Student: What surface of the target does this binder cover?

Tutor: It covers a patch of strands and neighbouring loops on a phage envelope protein from Enterobacteriaceae, where hydrophobic side chains lie among polar and charged ones. All the structures and binding effects here come from computation rather than measurement.

Student: The target sequence, possibly a single domain, is: MELLDMLRDYFEQVRSNSDFLSFLKELRSNNISYYIYFVSTGNVKFVTTTDAFVSMKSNRTILRVNSATCAGKVRLAARRHFTGVTTYDQYCRELARAGVFKWVVDLSDNTRQYWSQDNTILHVENVIQPR

The starting minibinder, 83 residues long, is: SEEEKKELESLKAQALFLEAYDELRLRKLAKYKKLFKKVKRLQDLIQKGLLKPVKVDGDVFSFKDKKTGKYISFDFKKGKFIQ

Backbone model:
């Protein structure tokens, strides 16, 4: 099984059952430093420790990302999703309205960083802490 | 409608151009420096509202110059504008 196929299977599994720690463990074993989820397209790029990029393209509906940003709305969208109030699709739509262009999961510090189109961080959270 | 299809096509081009720009910004290899400079100039014009991505076909992005109404195309793989 090719690396991209394995990452796709794991990524879909995490979305459906939220076993995020197992996903992070697999990413580390495959020398991934961080990955980027693009809110507008649903595309994902995994970046290795040797600066190689592995792209996972999505067929998801394109979302318009608001040019106006609001960190408070980002925090609310994340809180709503990770406490079980919203689906993954609703989470992405709320993030797009809040001005999030991408989020980055960084394996060096176990953070999820929400970024605007202008390369500013709107919110940072830890991906392994209890809700 | 045909207008809705054009808007969706442009939205896709805008999103994918930003993704490509973001990747070039993060790449550390010297061979991408000249390409990054060209793409950064395009991004700067887009941010100023002077240029609008309207279409993407493979590695080729097409833009509308908002001042003149003329179209330009850039091939990301070759790093060249298309005549």
């Amino acid at each position: 099984m090719e690396l991209l196929d394995m990452l796709r299977d794991y990524f879909e599994q995490v979305r459906s059952n939220s076993d995020f720690l197992s996903f992070l463990k697999e990413l580390r074993s495959n020398n991934i430093s961080y990955y980027i989820y693009f809110v507008s397209t649903g595309n994902v790029k995994f970046v290795t420790t040797t600066d190689a990029f592995v792209s996972m393209k999505s067929n998801r509906t394109i979302l318009r990302v608001n040019s106006a940003t609001c960190a408070g709305k980002v925090r609310l969208a994340a809180r709503r999703h990770f406490t079980g109030v919203t689906t993954y699709d609703q989470y992405c739509r709320e993030l797009a309205r809040a001005g999030v262009f991408k989020w980055v999961v960084d394996l060096s510090d176990n953070t999820r960083q929400y970024w605007s189109q202008d390369n500013t961080i709107l919110h940072v959270e830890n991906v392994i802490q209890p809700r | 409608s045909e207008e809705e299809k054009k808007e969706l096509e442009s939205l896709k081009a805008q999103a994918l151009f930003l993704e490509a720009y973001d990747e070039l910004r993060l790449r550390k290899l010297a061979k991408y420096k000249k390409l990054f400079k060209k793409v950064k100039r395009l991004q700067d014009l887009i941010q100023k509202g002077l240029l609008k991505p309207v279409k993407v076909d493979g590695d080729v992005f097409s833009f509308k110059d908002k001042k003149t109404g003329k179209y330009i195309s850039f091939d990301f793989k070759k790093g060249k504008f298309i005549q």

Each mutant builds on the best design so far, the current lead. Binder L18, in helix 1, rests against target F101 and Q117. Is the L18Q mutant a stronger or weaker binder than the start?

Tutor: Much weaker, by prediction, so the start remains the current lead. Q18 keeps target F101 but loses Q117. A polar amide probably suits this aromatic neighbourhood less well than leucine.

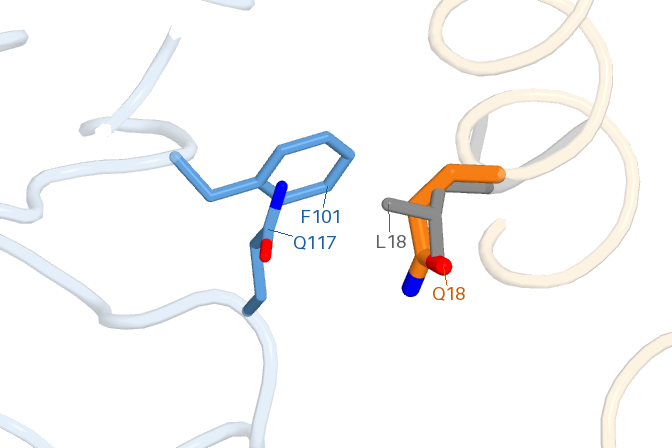
L18Q is shown by target F101 and Q117, with the old side chain gray, the new one orange and target residues blue. Each close-up shows one of several predicted models, with close polar atoms joined by dashes; the text goes by what most predictions agree on, which may be fewer bonds.

Student: In helix 1, L11 lies against target I62 and R64, while L26 grazes target Y34, I36 and F53. Is L11I with L26Q predicted to strengthen or weaken binding?

Tutor: To weaken it greatly. I11 retains only target R64, Q26 hydrogen-bonds to target Y34, and binder R25 loses its bond to target N119. Glutamine may fit poorly among hydrophobic groups, but neither change is isolated.

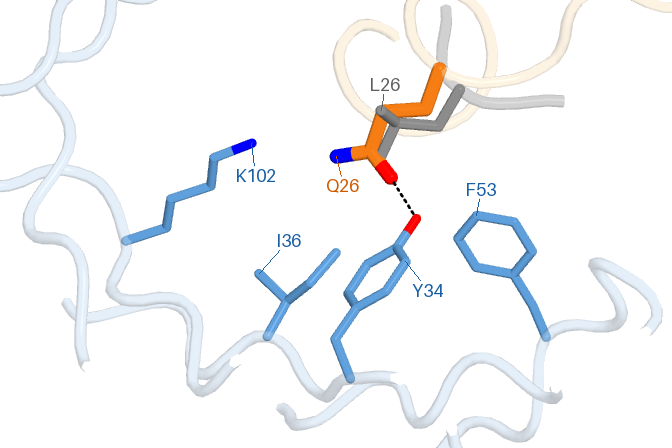
L26Q is shown with target Y34, I36, F53 and K102.

Student: E23, in helix 1, forms a salt bridge with target K45 and touches target F53. Does E23Y strengthen the binder's hold?

Tutor: No, predicted binding gets weaker. Y23 still meets target F53, but the salt bridge goes, as does binder E19's backbone hydrogen bond with target K45. A neutral ring apparently cannot replace the charge pair.

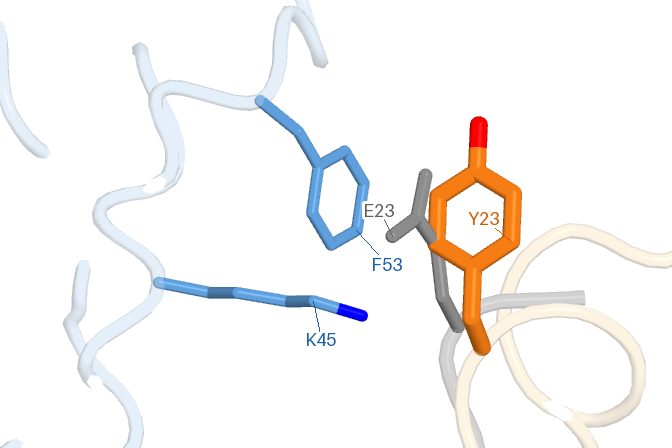
E23Y is shown with target K45 and F53.

Student: Helix 1's L8 leans on target I62. Would you expect L8Q, together with L11I and L26Q at the sites just described, to loosen the hold?

Tutor: Yes, the modelled hold loosens sharply. Q8 has no stable contact, I11 keeps only target I62, and Q26 bonds to target Y34. Binder R25 again loses target N119. The other two changes fare badly without L8Q, so it need not be the cause.

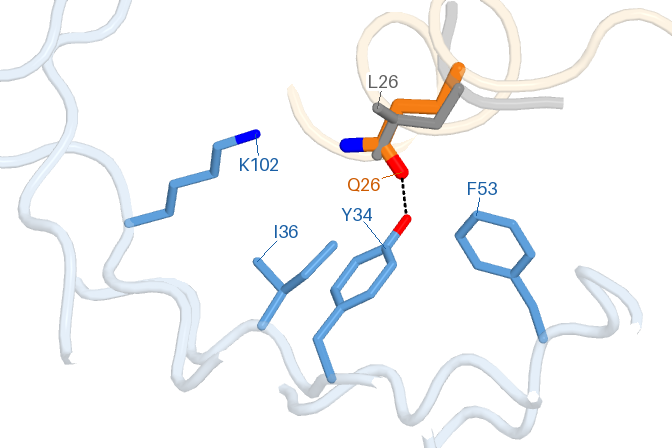
L26Q appears beside target Y34, I36, F53 and K102.

Student: In helix 1, R25 hydrogen-bonds to target N119 near the like charge of target K102, and R27 touches target F53. Binder loop residue L50 has no lasting contact. Are R25D, R27K and L50K tolerated together without loss of affinity?

Tutor: No, much predicted affinity is lost. D25 only brushes target N119, K27 keeps target F53, and K50 stays unengaged. Aspartate removes the repulsion but may be too short for the hydrogen bond, though the three effects are mixed.

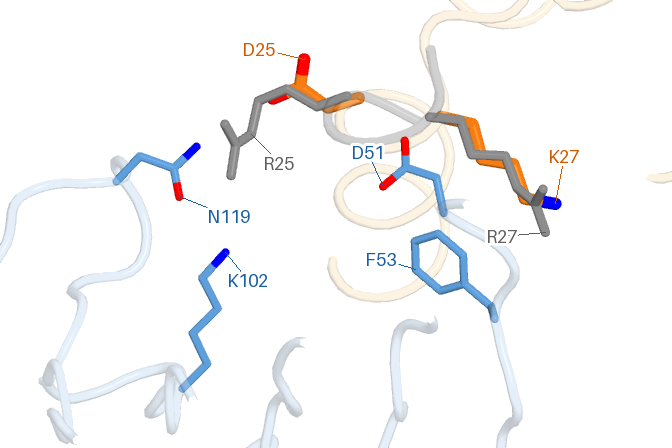
R25D and R27K are shown with target D51, F53, K102 and N119.

Student: After R27K alone, at that contact with target F53, does binding go down?

Tutor: No, it is predicted to stay about level, and the change is not kept. Lysine, also long and positive, rests on the same ring. That points to R25D or L50K in the previous loss.

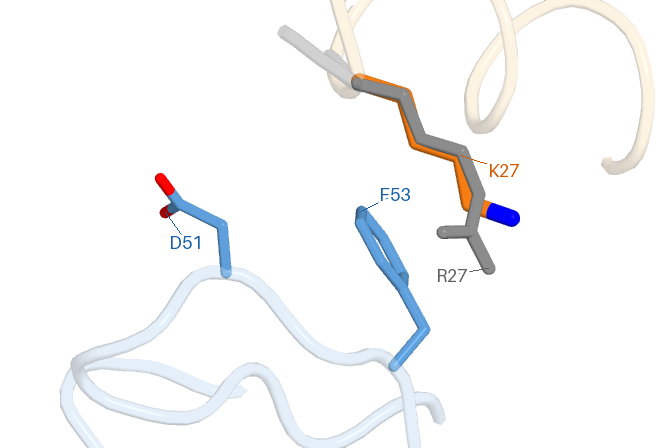
R27K is shown with target D51 and F53.

Student: Q47, in helix 2, hydrogen-bonds to target D118, and L11 touches target I62 and R64. Is the mutant with L11I and Q47I stronger or weaker than the current lead?

Tutor: Weaker, as modelled. I11 keeps both partners, while I47 has no regular contact. Isoleucine's side chain cannot hydrogen-bond, which plausibly contributes.

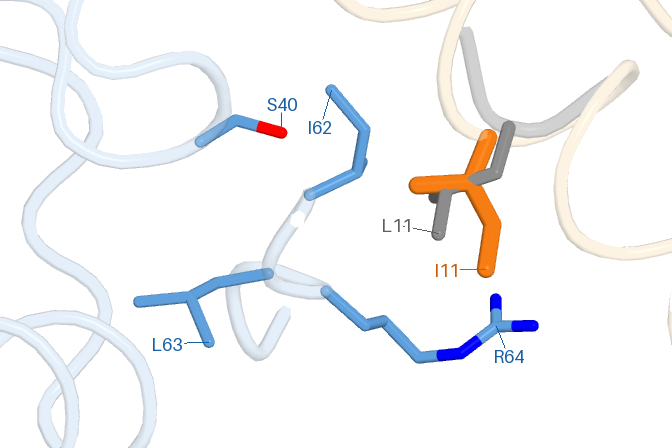
L11I is shown with target S40, I62, L63 and R64.

Student: At those same contacts, is L11Q with Q47N predicted to strengthen or weaken binding?

Tutor: To weaken it greatly. Q11 hardly reaches target I62 and R64, and the shorter N47 loses target D118. Poorer hydrophobic packing and the missing hydrogen bond may both matter.

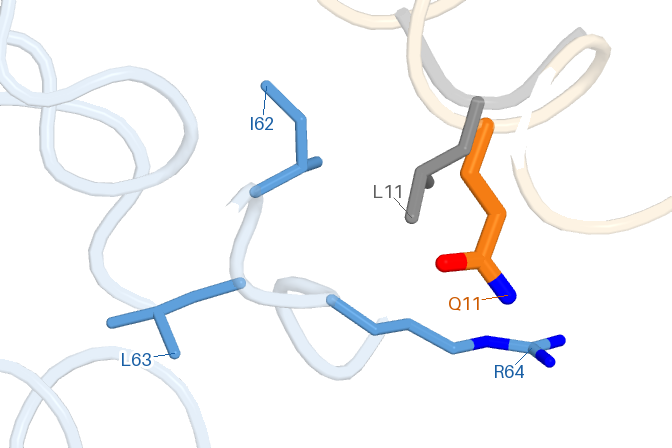
L11Q is shown with target I62, L63 and R64.

Student: K12, in helix 1, has no consistent partner on the target. Does K12L strengthen the hold?

Tutor: Yes, it strengthens predicted binding, and this mutant becomes the current lead. L12 settles against target I62, probably extending the hydrophobic cover that binder L11 gives that loop.

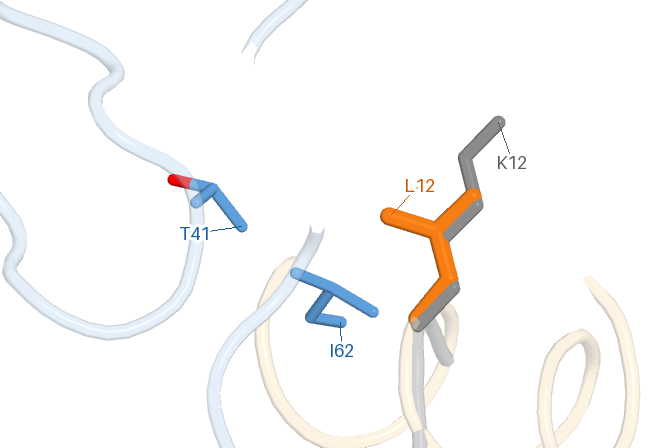
K12L is shown with target T41 and I62.

Student: Binder L8 now only skims target I62. Would you expect L8Q to loosen the hold?

Tutor: No, the computed hold is essentially unchanged, and L8 stays. Q8 skims the same residue, suggesting that so light a contact contributes little.

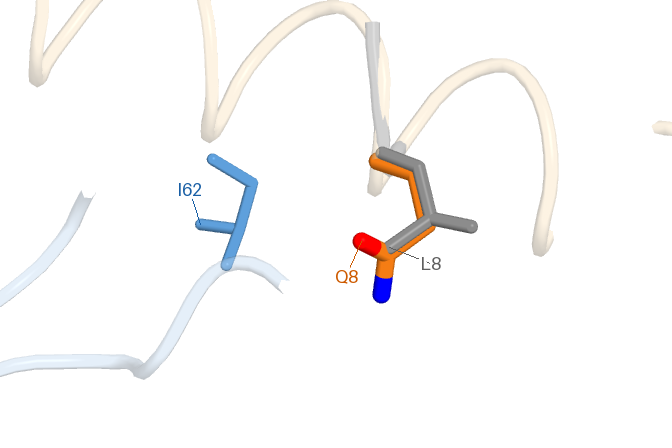
L8Q is shown with target I62.

Student: With L8 brushing target I62, E23 pairing with target K45, and E23 and R27 touching target F53, are L8M, E23K and R27H tolerated together?

Tutor: No, predicted affinity falls steeply. The binder cannot be placed reliably, so its new contacts are unknown. Repulsion between K23 and target K45 is a reasonable but unproven suspect.

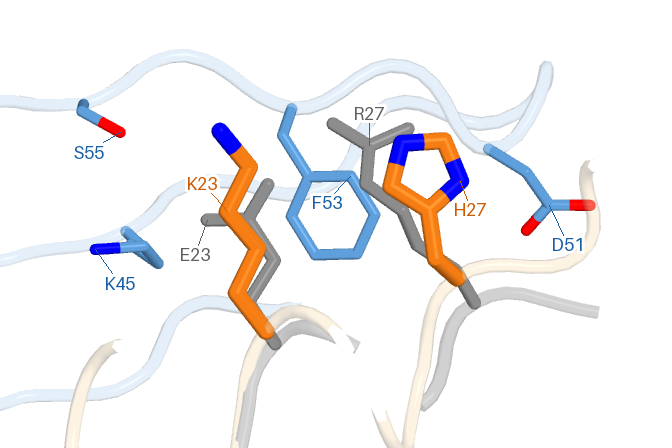
E23K and R27H are shown with target K45, D51, F53 and S55.

Student: F17, in helix 1, makes no sustained contact with the target. After F17L, does binding go down?

Tutor: Yes, predicted binding goes down. L17 makes none either, so the contacts do not explain the result.

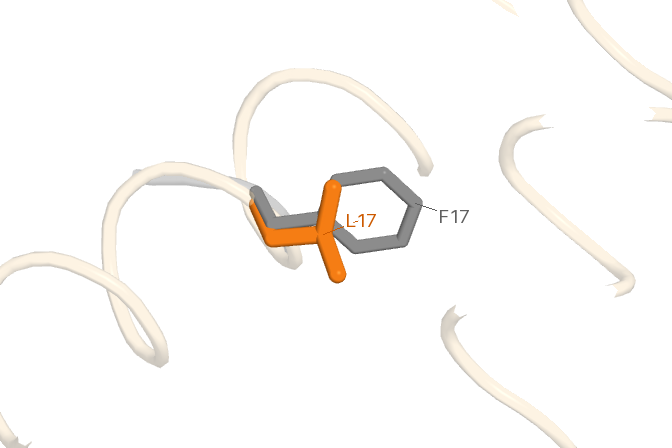
F17L is shown with no target residue near enough to draw.

Student: In helix 1, L16 grazes target T41 and N43. Binder E19 hydrogen-bonds to both, touches target F38 and has a backbone bond with target K45. Binder Q47 now just brushes target D118. Do L16Y, E19M and Q47N make a stronger or weaker binder?

Tutor: A far weaker one, by prediction. Y16 bonds to target N43, M19 lies against target F38 and T41, and binder L26 gains target F53, while N47 is disengaged. Losing E19's hydrogen bonds may outweigh the gains, though that change is not isolated.

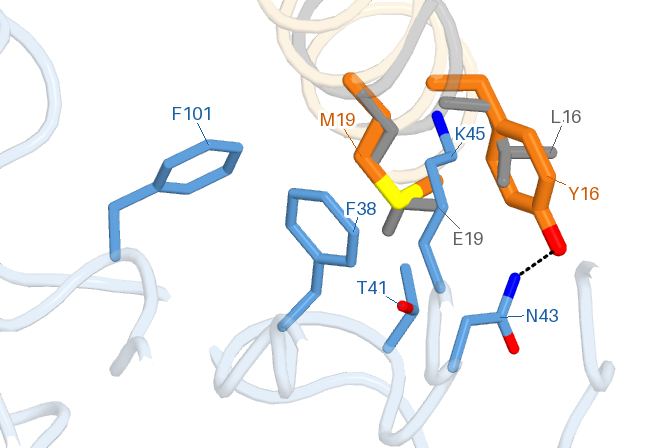
E19M and L16Y are shown with target F38, T41, N43 and K45.

Student: L11 touches target I62 and R64, L18 target F101 and Q117, and R27 target F53. Are L11I, L18F and R27K together predicted to strengthen or weaken binding?

Tutor: To strengthen it, and all three join K12L in the current lead. Each keeps its partners, and F18 adds target F38 and K102. Binder Q14 gains a hydrogen bond to target Q117, and binder E19 and L26 gain packing against target N43 and F53, respectively. Binder L12 loses target I62, and R25 its bond to target N119. The larger ring may fill the aromatic patch better, but the credit belongs to the combination.

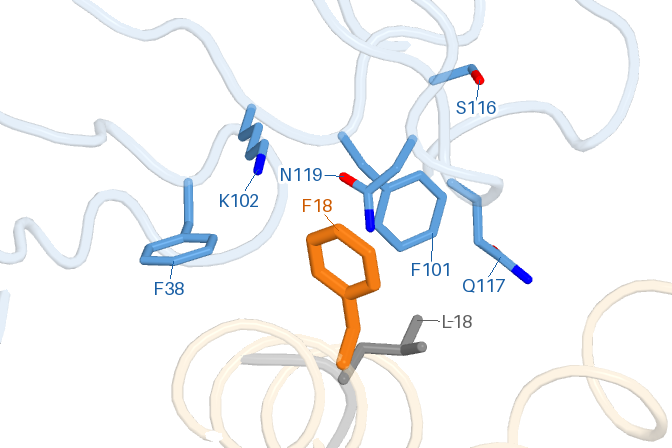
L18F is shown with target F38, F101, K102 and Q117.

Student: I11 sits against target I62 and R64. D22, in helix 1, forms a salt bridge with target K102 and a hydrogen bond with target N119. Does I11S with D22V strengthen the hold?

Tutor: No, predicted binding gets much weaker, with no dependable arrangement from which to read contacts. Serine offers little hydrophobic surface and valine has no charge, so either could be responsible.

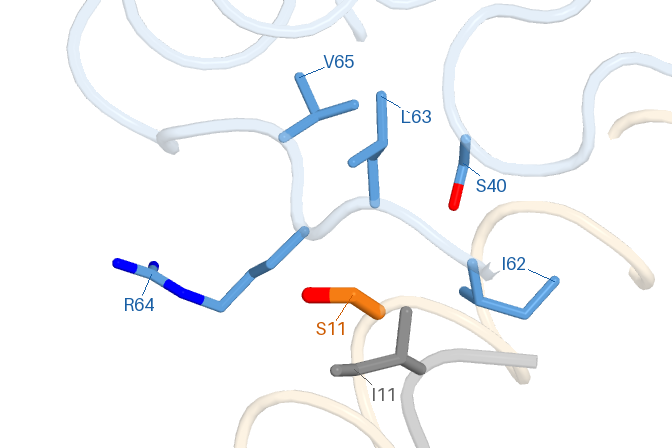
I11S is shown with target S40, I62, L63 and R64.

Student: A15, in helix 1, lightly touches target S40 and T41, while L26 and K27 rest on target F53. Would you expect A15H, L26F and K27N to loosen the hold?

Tutor: Yes, it is expected to loosen greatly. The binder's placement is too uncertain to assign contacts. Bulkier side chains at binder positions 15 and 26 might crowd the interface, but that is conjecture.

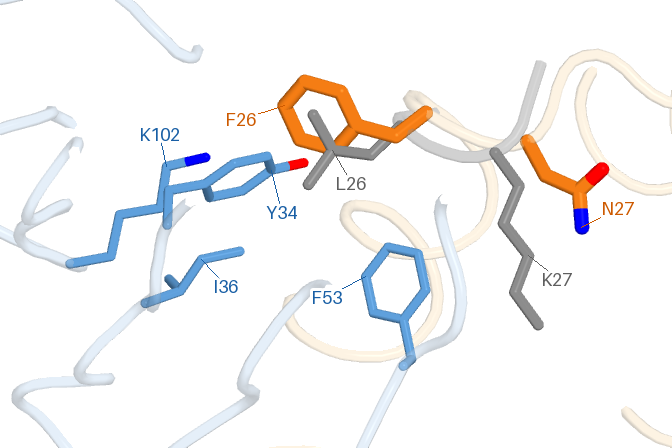
L26F and K27N are laid onto the earlier design's pose, beside target Y34, I36, F53 and K102.

Student: L29, in a binder loop, has no stable target contact, and Q43, in helix 2, just reaches target Q117. Are L29D and Q43H tolerated without loss of affinity?

Tutor: Yes, and predicted affinity even improves, so both enter the current lead. H43 hydrogen-bonds to the backbone of target Q117, while D29 stays unengaged. Binder D22 gains target F101, and R25 regains its bond to target N119. Binder F18 loses target F38 and K102, and E19 its packing against target N43. Histidine may anchor helix 2, and aspartate may suit the loop; their shares are unknown.

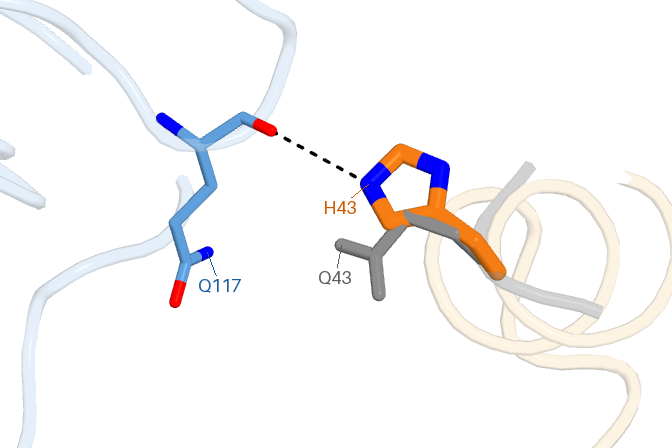
Q43H is shown with target Q117.

Student: R25 now both bonds to and lies against target N119, still near target K102. After R25G, does binding go down?

Tutor: Yes, a long way in the prediction. G25 has no persistent contact. Binder E23 gains packing against target K45, but E19 loses its backbone bond there, and binder D22 and K27 lose target F101 and F53, respectively. Besides removing a side chain, glycine may unsettle the helix.

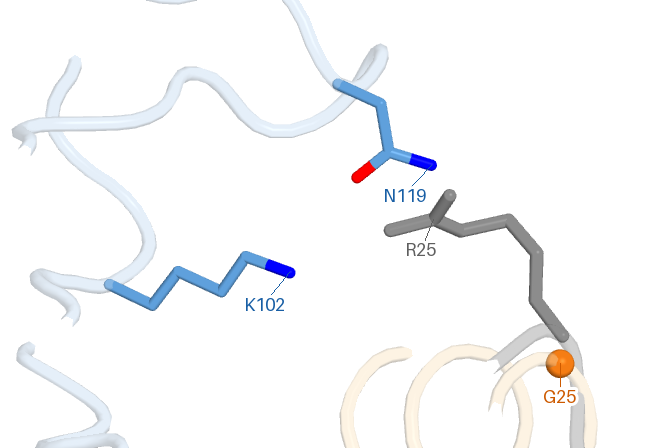
R25G is shown with target K102 and N119.

Student: At that same contact with target N119, is the R25H mutant stronger or weaker than the current lead?

Tutor: Weaker, as computed, so R25 stays. H25 has no regular partner. Aspartate, glycine and histidine all miss the bond to target N119, suggesting that arginine's reach is worth the nearby like charge.

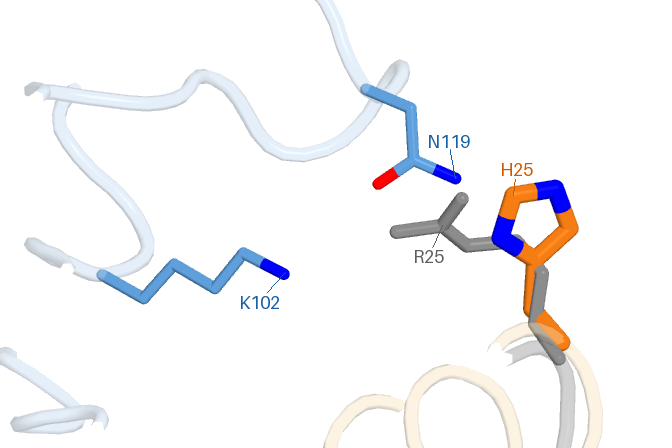
R25H is shown with target K102 and N119.

Student: Which design is best overall?

Tutor: The one carrying L11I, K12L, L18F, R27K, L29D and Q43H. It is predicted to bind far better than the start, with a confidently modelled interface in which binder L12 again touches target I62 and binder E7 forms a salt bridge with target R64. Its sequence is: SEEEKKELESILAQALFFEAYDELRLKKDAKYKKLFKKVKRLHDLIQKGLLKPVKVDGDVFSFKDKKTGKYISFDFKKGKFIQ

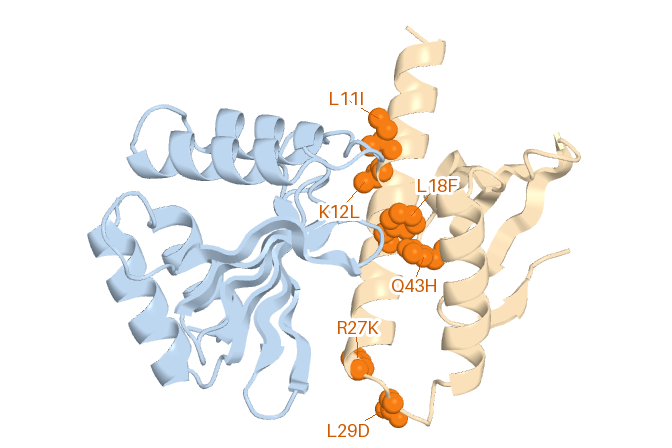
The whole final complex shows the target in pale blue, the binder in pale orange and side chains that differ from the start as orange spheres.

Student: What does this target want from a binder?

Tutor: The predictions favor a main helix that combines hydrophobic packing with well-placed charges. Aliphatic side chains at binder positions 11 and 12 cover target I62, and a large hydrophobic one at 18 meets target F101. Leucine at binder 26 and lysine or arginine at 27 lie against target F53.

Among polar contacts, they favor binder E19 for target T41 and N43, acids at binder 22 and 23 for target K102 and K45, and arginine at binder 25 for target N119. In helix 2, H43 and Q47 engage target Q117.

Single changes argue against glutamine at binder 18, tyrosine at 23, glycine or histidine at 25, and leucine at 17, even though F17 has no steady partner. Combined changes warn, less specifically, against polar residues at binder 11 and 26 and against giving up the acids at 19 and 22.